Researcher: The target is a hemerythrin-like domain-containing protein from Nitrososphaera gargensis, possibly a single domain of it: MVFITNFENYDMPTSALRKDHDLIEKAVSAMKTTASLLKDGKKIPESILLPTIDFAKNFTNVCHHGKEEDTLFPALAKVGVPTTMGPIHKMISEHKTTKLIAEKLEEFAKKYLETGDSANLVDALDVYVEHVSAHLWKENNRLFHMANARLQGHEKEVTDALQETETAKLSELGKTRGDYEKMVDDLKENLGTVQ

The starting design is an 89-residue minibinder: DDDDWETVEFTINGITFTFYAEGFGLDDDDDDDAEEYYKKAHAYLKVLFPNIRPELDLFFAKIFATKDKKKKKKLFLDLIELIKKEALQ

The two are predicted to dock like this:
């Protein structure tokens, strides 16, 4: 499959991050289905919940937000975009919120597996889906357009640095990108078998 | 009233919450109403502060039932005080 950028002649600095967003959106869709099944009184096994939490805490927070905060946002700061106010500050604040919600999701998933009480887990899933969906939309449709414009002349440098950060973060997690891709595919398949 | 973009910000456990009196956006839809923002805030707060969920439900029920903007603002400030007290425990 051919990837198409806004300019179609070369990859933009944010292209790898948009690929992350595609994968995160699949995980968010699985979370939305999980919440719906719980609301219908279905039992969700730990073989769905634990990978869901792993993806949210590790791929999303450590790998994806790590690439943004350790590489993209500093690159924007070097070309004069402030990081303590404005849209970058808002995105950093939303990343912190995402992390906190994922911690609550883990807490409530463990309580659900122990007691069967799903009310807090459903609320956490719904809030995570809403927060992350809105966050990704803002990045895809606003922040990344600004970033690509401000990083003209730095495209290869930033693209290479983002790949280097991804390699380091995934090595820290002991996983490959393919492991997380399979994890998301398995979640969708396993959710289809819930009774 | 020129307070259409008025926000209230507060920080709890290193996370900044921004509550909008009316619509706010990085999105294209400037028509987001304050009711949708209150519903979102309610949902977030219940996840973050489960021990005061009944109090949160009561405050947001009052906010949704109240049409007077000044009275809504007072309810919202009372809510922030409740959240600050819970966060300090």
């Amino acid at each position: 499959m051919v990837f198409i950028t806004n300019f179609e002649n070369y990859d933009m600095p944010t292209s790898a991050l948009r690929k992350d967003h595609d994968l995160i959106e699949k995980a968010v869709s699985a979370m939305k289905t999980t919440a719906s099944l719980l609301k219908d009184g279905k039992k969700i096994p730990e073989s769905i919940l634990l990978p869901t939490i792993d993806f949210a805490k590790n791929f999303t927070n450590v790998c994806h937000h790590g690439k943004e905060e350790d590489t993209l946002f500093p690159a924007l700061a070097k070309v004069g975009v402030p990081t303590t106010m404005g849209p970058i500050h808002k995105m950093i604040s939303e990343h912190k919120t995402t992390k906190l919600i994922a911690e609550k999701l883990e807490e409530f998933a463990k309580k659900y597996l122990e007691t069967g009480d799903s009310a807090n887990l459903v609320d956490a899933l719904d809030v995570y889906v809403e927060h992350v969906s809105a966050h990704l939309w803002k990045e895809n449709n606003r922040l990344f357009h600004m970033a690509n414009a401000r990083l003209q002349g730095h495209e290869k440098e930033v693209t290479d640095a983002l790949q280097e950060t991804e390699t380091a973060k995934l090595s820290e997690l002991g996983k490959t990108r393919g492991d997380y891709e399979k994890m998301v595919d398995d979640l969708k398949e396993n959710l289809g078998t819930v009774q | 009233d020129d307070d259409d973009w008025e926000t209230v910000e507060f920080t709890i456990n290193g996370i900044t919450f921004t509550f909008y009196a009316e619509g706010f956006g990085l999105d294209d839809d400037d028509d987001d109403d304050a009711e949708e923002y209150y519903k979102k805030a309610h949902a977030y707060l219940k996840v973050l502060f489960p021990n005061i969920r009944p109090e949160l439900d009561l405050f947001f029920a009052k906010i949704f039932a109240t049409k007077d903007k000044k009275k809504k603002k007072k309810l919202f400030l009372d809510l922030i005080e409740l959240i600050k007290k819970e966060a300090l425990q």

Where does it sit?

Modeller: On a helical face of the target. Binder Ile15, on the second strand, rests against target Thr97 and Leu100. From the binder's first helix, Lys40 meets target Glu130, Tyr44 meets Val127 and His131, and Val47 lies among Lys104, Asp123, Ala124 and Val127. Beyond it, binder Pro50 touches target Phe108, and Arg53 reaches Asn120 and Asp123. All structures and effects on binding here are computed, not measured.

Researcher: Take I15W + Y44W in the binder. Ile15 leans on target Thr97 and Leu100, while Tyr44 packs against Val127 and hydrogen-bonds to His131.

Modeller: This mutant scores below the starting design and has no reliable predicted placement. The tryptophans may be too bulky, though either could be responsible.

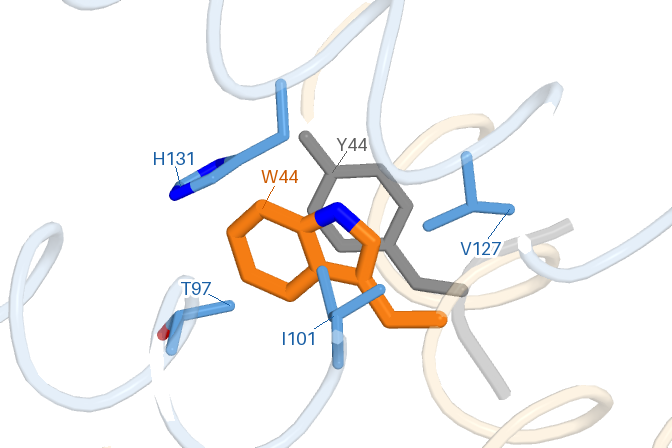
Y44W beside target Thr97, Ile101, Val127 and His131, with the old side chain gray, the new one orange and target residues blue. Dashes in these pictures mark polar contacts in a single prediction; a bond that most other predictions lack is treated as absent in the text.

Researcher: What about T16E? Binder Thr16 only grazes target Ser93.

Modeller: Computed binding goes up, making this the parent sequence. Glu16 packs against target His89 and hydrogen-bonds to it, probably thanks to its longer reach.

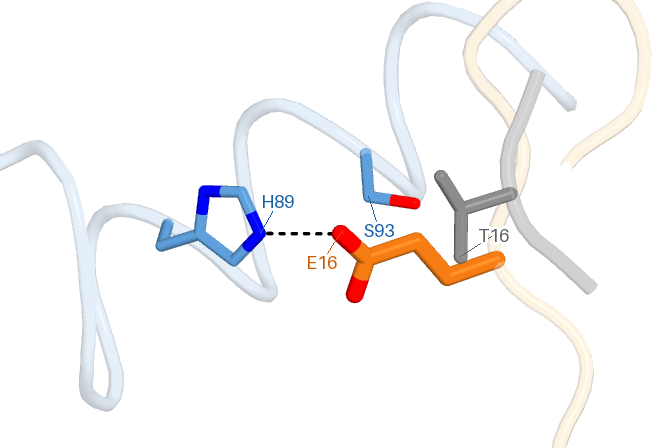
T16E with target His89 and Ser93.

Researcher: And I15V + L26V + K40R + Y44K? Ile15 now touches target Lys96, Thr97 and Leu100, and Leu26 has no steady partner. Lys40 forms a salt bridge with Glu130, while Tyr44 contacts Thr97, Val127 and His131.

Modeller: The combination is predicted to stabilize the complex and becomes the parent sequence. Val15 gives up Leu100, Val26 stays uninvolved and Arg40 keeps the salt bridge. Lys44 retains the Thr97 and Val127 packing and the His131 hydrogen bond. Binder Leu48 gains target Ile101, and Glu16 adds a backbone hydrogen bond to Ser93. Slimmer side chains may allow closer seating, but no mutation can be credited alone.

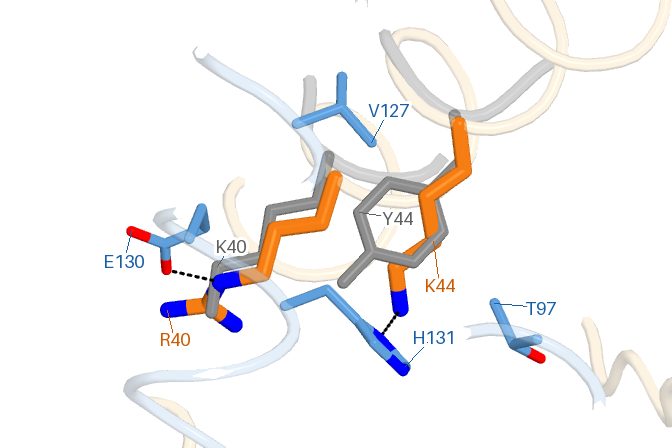
Y44K and K40R with target Thr97, Val127, Glu130 and His131.

Researcher: What does N13K do? Binder Asn13, in a loop, brushes target Leu100.

Modeller: Computed binding holds level, so the parent sequence stays. Lys13 is just as peripheral, and a salt bridge appearing between binder Asp29 and target Arg142 brings no evident gain.

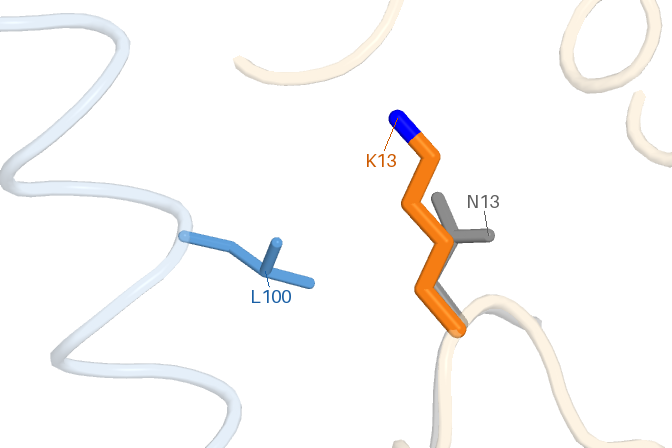
N13K with target Leu100.

Researcher: How about D29H + P50I? Asp29 lightly touches target Arg142, and Pro50 rests on Phe108.

Modeller: It scores alongside the parent sequence and is not kept. His29 skims target Lys138, Ile50 still meets Phe108, and binder Val15 picks up Leu100. That packing apparently doesn't require proline.

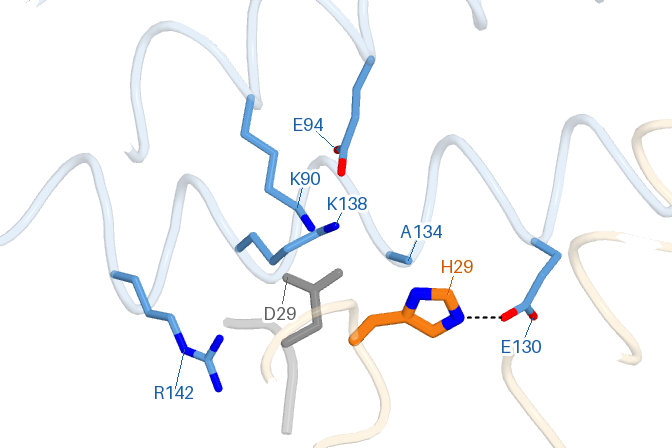
D29H with target Lys90, Glu94, Glu130, Ala134, Lys138 and Arg142.

Researcher: Consider E16L + D27A + D30N + R40I. Glu16 hydrogen-bonds to target His89 and Ser93, Asp27 grazes Lys90, Asp30 has no steady partner, and Arg40 pairs with Glu130.

Modeller: There is little predicted change, and the parent sequence stands. Leu16 only brushes Ser93, Ala27 and Asn30 engage nothing, Ile40 merely packs against Glu130, and binder Pro50 leaves Phe108. The contacts don't explain why these losses cost so little.

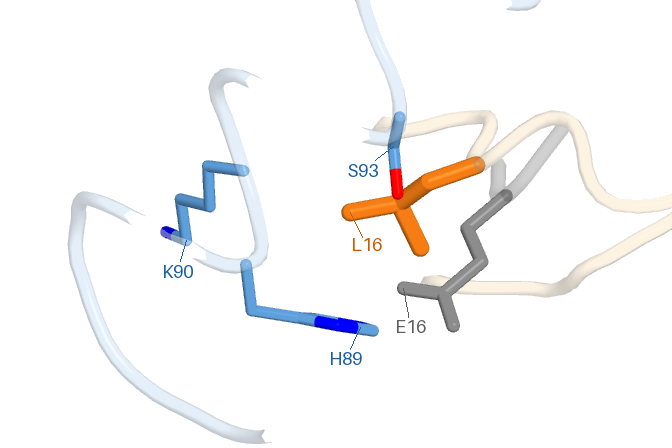
E16L with target His89, Lys90 and Ser93.

Researcher: And L48F + R53E? Leu48 sits against target Leu100 and Ile101. Arg53 hydrogen-bonds to Asn120 and forms a salt bridge with Asp123.

Modeller: Computed binding drops sharply, with no dependable placement, so both are discarded. Glu53 would put negative charge near target Asp123, and Phe48 may crowd its site. Either could contribute.

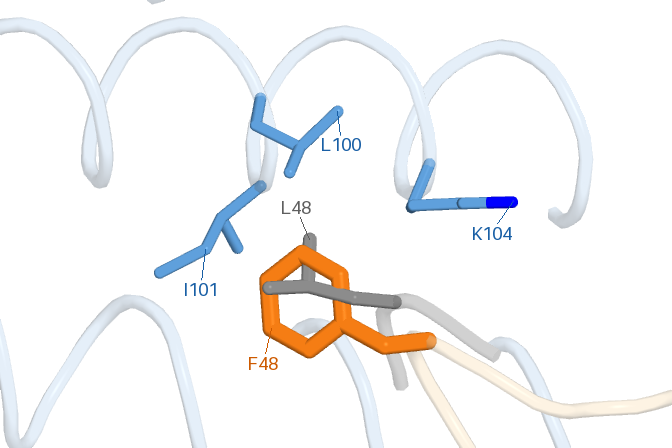
L48F with target Leu100, Ile101 and Lys104.

Researcher: What of E16F + K44L + P50S? Glu16 bonds to target His89 and Ser93, Lys44 packs on Thr97 and Val127 and bonds to His131, and Pro50 meets Phe108.

Modeller: This mutant roughly ties with the parent sequence, which remains. Phe16 lies against His89 and Ser93, Leu44 against Thr97, Ile101 and Val127, and Ser50 against Phe108. Added packing may offset the lost hydrogen bonds.

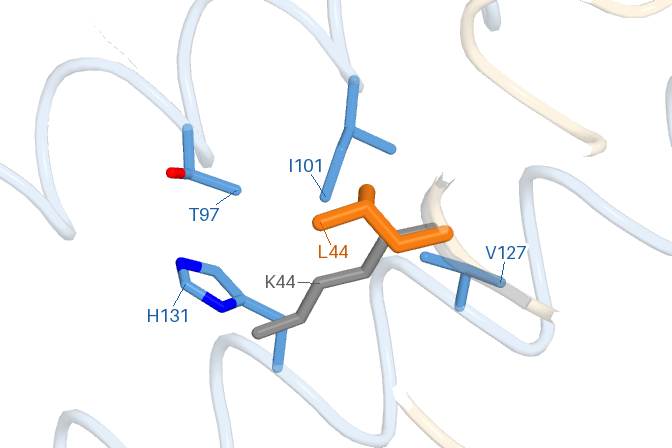
K44L with target Thr97, Ile101, Val127 and His131.

Researcher: Take V15W + D27Y. Val15 contacts target Lys96 and Thr97, and Asp27 just reaches Lys90.

Modeller: The pair is predicted to destabilize the complex and is dropped. The binder shifts, Trp15 meets Leu100 instead, Tyr27 finds no partner, and binder Glu16 loses its backbone bond to Ser93. Both mutants containing Trp15 fare poorly, suggesting limited room, though neither isolates it.

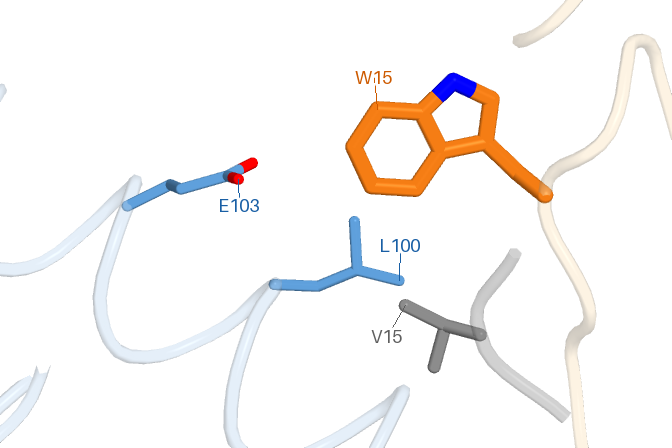
V15W with target Leu100 and Glu103, the old binder overlaid on the new pose.

Researcher: How does N13R + D28Y + R53H fare? Asn13 grazes target Leu100, Asp28 has a backbone hydrogen bond with Arg142, and Arg53 holds Asn120 and Asp123.

Modeller: It scores below the parent sequence and is set aside. Arg13 packs on Leu100, but Tyr28 loses Arg142 and His53 only skims Asn120. Histidine, shorter and mostly neutral, may be a poor stand-in for arginine here.

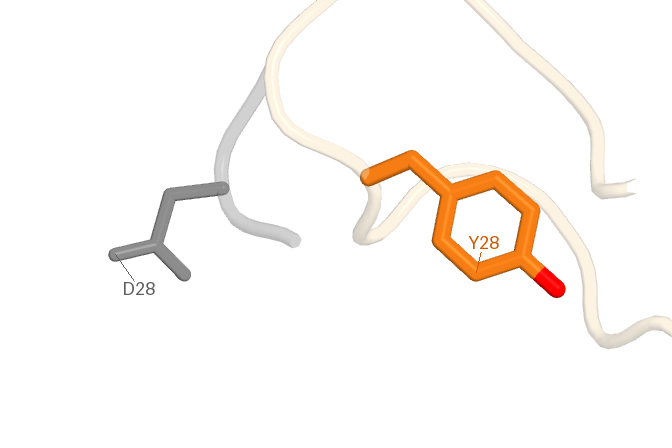
D28Y, the old binder overlaid on the new pose, with no target residue close enough to draw.

Researcher: And E16V + D29E + V47K? Glu16 bonds to target His89 and Ser93, Asp29 brushes Arg142, and Val47 nestles among Lys104, Asp123, Ala124 and Val127.

Modeller: It falls far below the parent sequence, with no trustworthy placement, and goes no further. Lys47 is my suspect, since it brings a long, charged chain into a snug site beside target Lys104, but the other mutations could contribute.

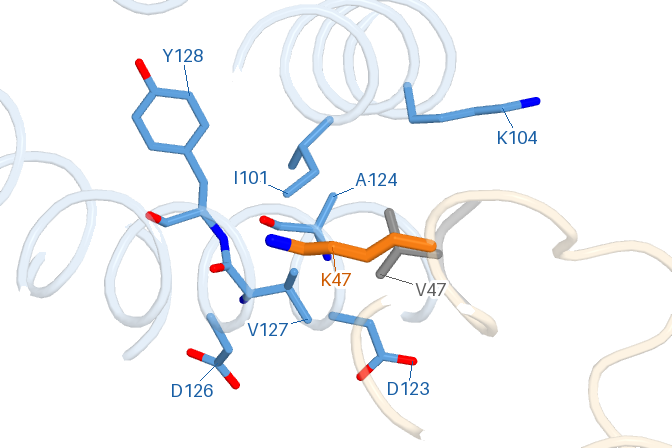
V47K overlaid on the earlier pose, with target Ile101, Lys104, Asp123, Ala124, Asp126, Val127 and Tyr128.

Researcher: What about D28G + K39R? Asp28 has that backbone bond with target Arg142, and Lys39 has no steady partner.

Modeller: Computed binding goes up, and this becomes the parent sequence. Arg39 forms a salt bridge with target Glu130. That plausibly outweighs Gly28 losing Arg142, binder Leu48 leaving Ile101, and binder Glu36 bringing like charge near Glu130. Glycine's flexibility might also help.

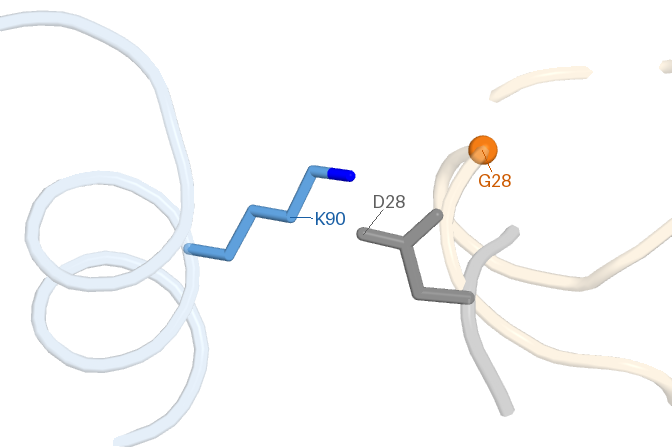
D28G with target Lys90, the old binder overlaid on the new pose.

Researcher: Consider E9I + F10H + A21R. None of these binder residues steadily touches the target.

Modeller: Predicted binding is essentially unchanged, so they aren't adopted. The replacements also stay off the target. Binder Asp27 gains contacts with target Ser93, Glu94 and Thr97, without evident benefit.

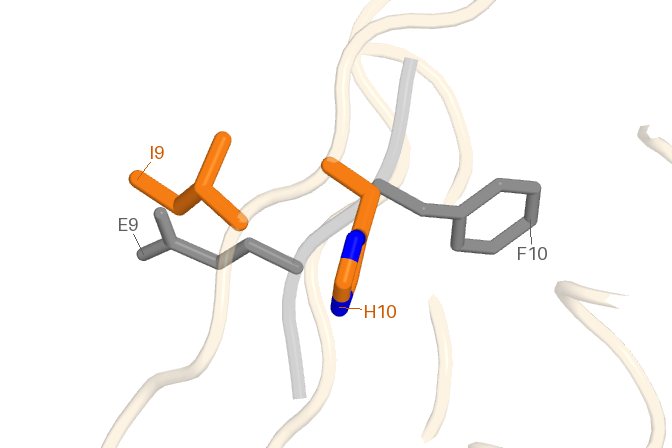
E9I and F10H, with no target residue close enough to draw.

Researcher: And K72G? Lys72, in the binder's third helix, has no steady target contact.

Modeller: It is predicted to destabilize the complex and is left behind. Gly72 makes no contact either, so the interface offers no explanation. Glycine may weaken the binder's own helix.

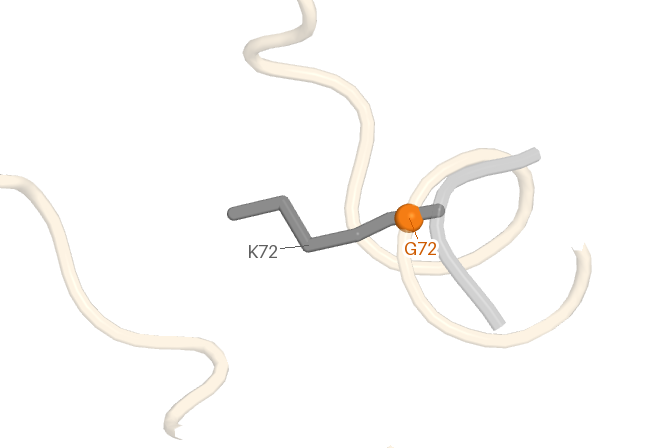
K72G, with no target residue close enough to draw.

Researcher: How about E16D + D29N + R53L? Glu16 engages target His89 and Ser93, Asp29 now has no partner, and Arg53 holds Asn120 and Asp123.

Modeller: Computed binding goes down steeply, and the parent sequence stays. Asp16 keeps both hydrogen bonds and Asn29 remains uninvolved, but Leu53 loses its partners and binder Pro50 leaves Phe108. That points to position 53, where leucine cannot make those polar bonds, without proving it.

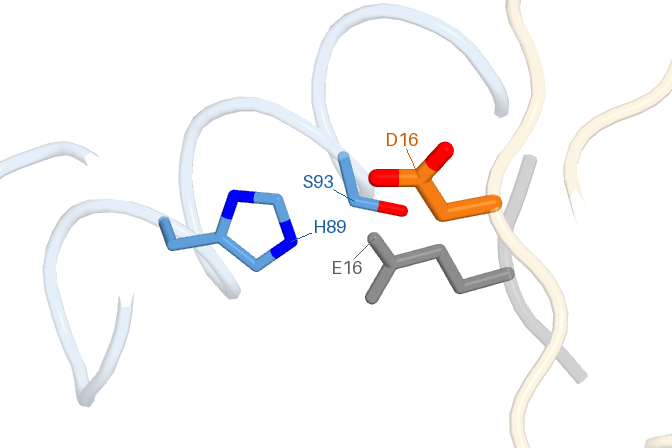
E16D with target His89 and Ser93.

Researcher: What does E16P do? Glu16 packs against and bonds to target His89, while its backbone bonds to Ser93.

Modeller: The mutant scores below the parent sequence and is dropped. Pro16 only grazes Ser93. Leu16 lost the same bonds in a mutant that held level, so proline may additionally distort the strand, having a rigid ring and no backbone NH.

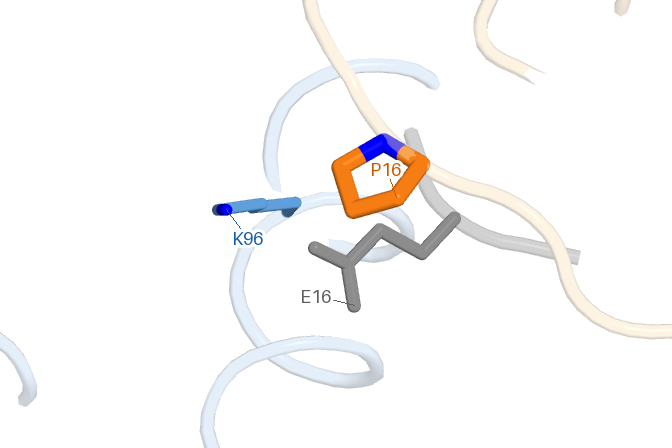
E16P with target Lys96, the old binder overlaid on the new pose.

Researcher: And E16R + Y37N + R53K? Glu16 engages target His89 and Ser93, Tyr37 has no steady partner, and Arg53 holds Asn120 and Asp123.

Modeller: Together they are predicted to stabilize the complex and are kept. Arg16 lies along His89, Lys90 and Ser93, preserving the backbone bond. Asn37 stays uninvolved, and Lys53 retains Asn120 but not the salt bridge. Binder Asp27 gains target Ser93 and Glu94, while Val15 leaves Thr97. Broader packing around Ser93 may be the reason, though no mutation is isolated.

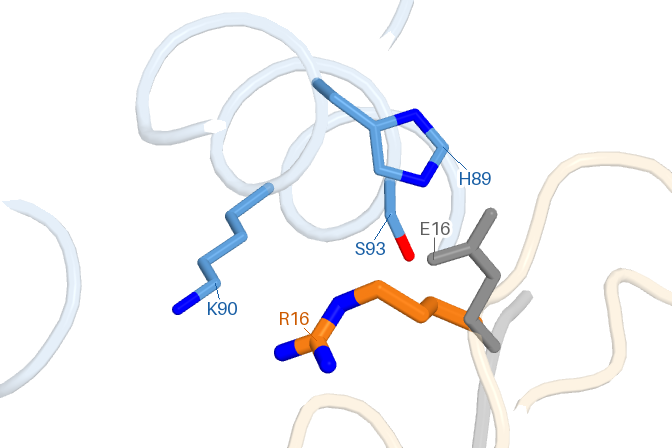
E16R with target His89, Lys90 and Ser93.

Researcher: Which design is best overall?

Modeller: That one, which scores far above the start and has a confidently predicted interface. It carries I15V + T16R + L26V + D28G + Y37N + K39R + K40R + Y44K + R53K: DDDDWETVEFTINGVRFTFYAEGFGVDGDDDDDAEENYRRAHAKLKVLFPNIKPELDLFFAKIFATKDKKKKKKLFLDLIELIKKEALQ

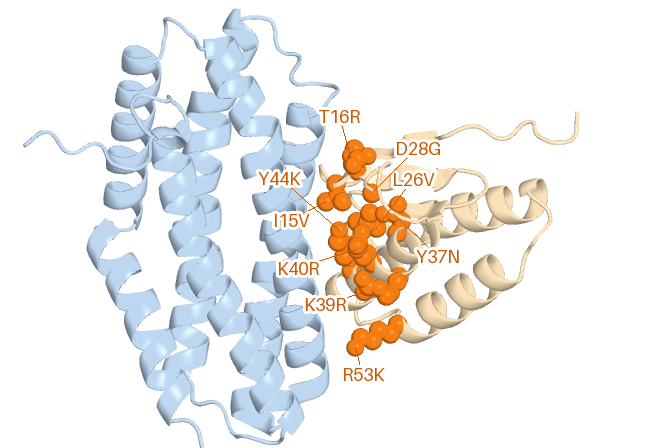
The final complex, target pale blue and binder pale orange, with side chains that differ from the start as orange spheres.

Researcher: So what does this target want from a binder?

Modeller: The predictions favor compact nonpolar side chains at binder positions 15, 47 and 48, against the target surface running from Lys96 to Lys104 and from Ala124 to Val127. Position 44 suits a side chain that packs on target Val127, with lysine also bonding to His131. Around that center, they favor arginines at 39 and 40 facing target Glu130, a long polar residue at 16 by His89 and Ser93, and arginine or lysine at 53 reaching Asn120. Position 50, against target Phe108, seems tolerant.

They disfavor proline at 16 and glycine at helical position 72. On evidence from combined mutations only, they also argue against tryptophan at 15 or 44, phenylalanine at 48, lysine at 47, and losing the positive charge at 53.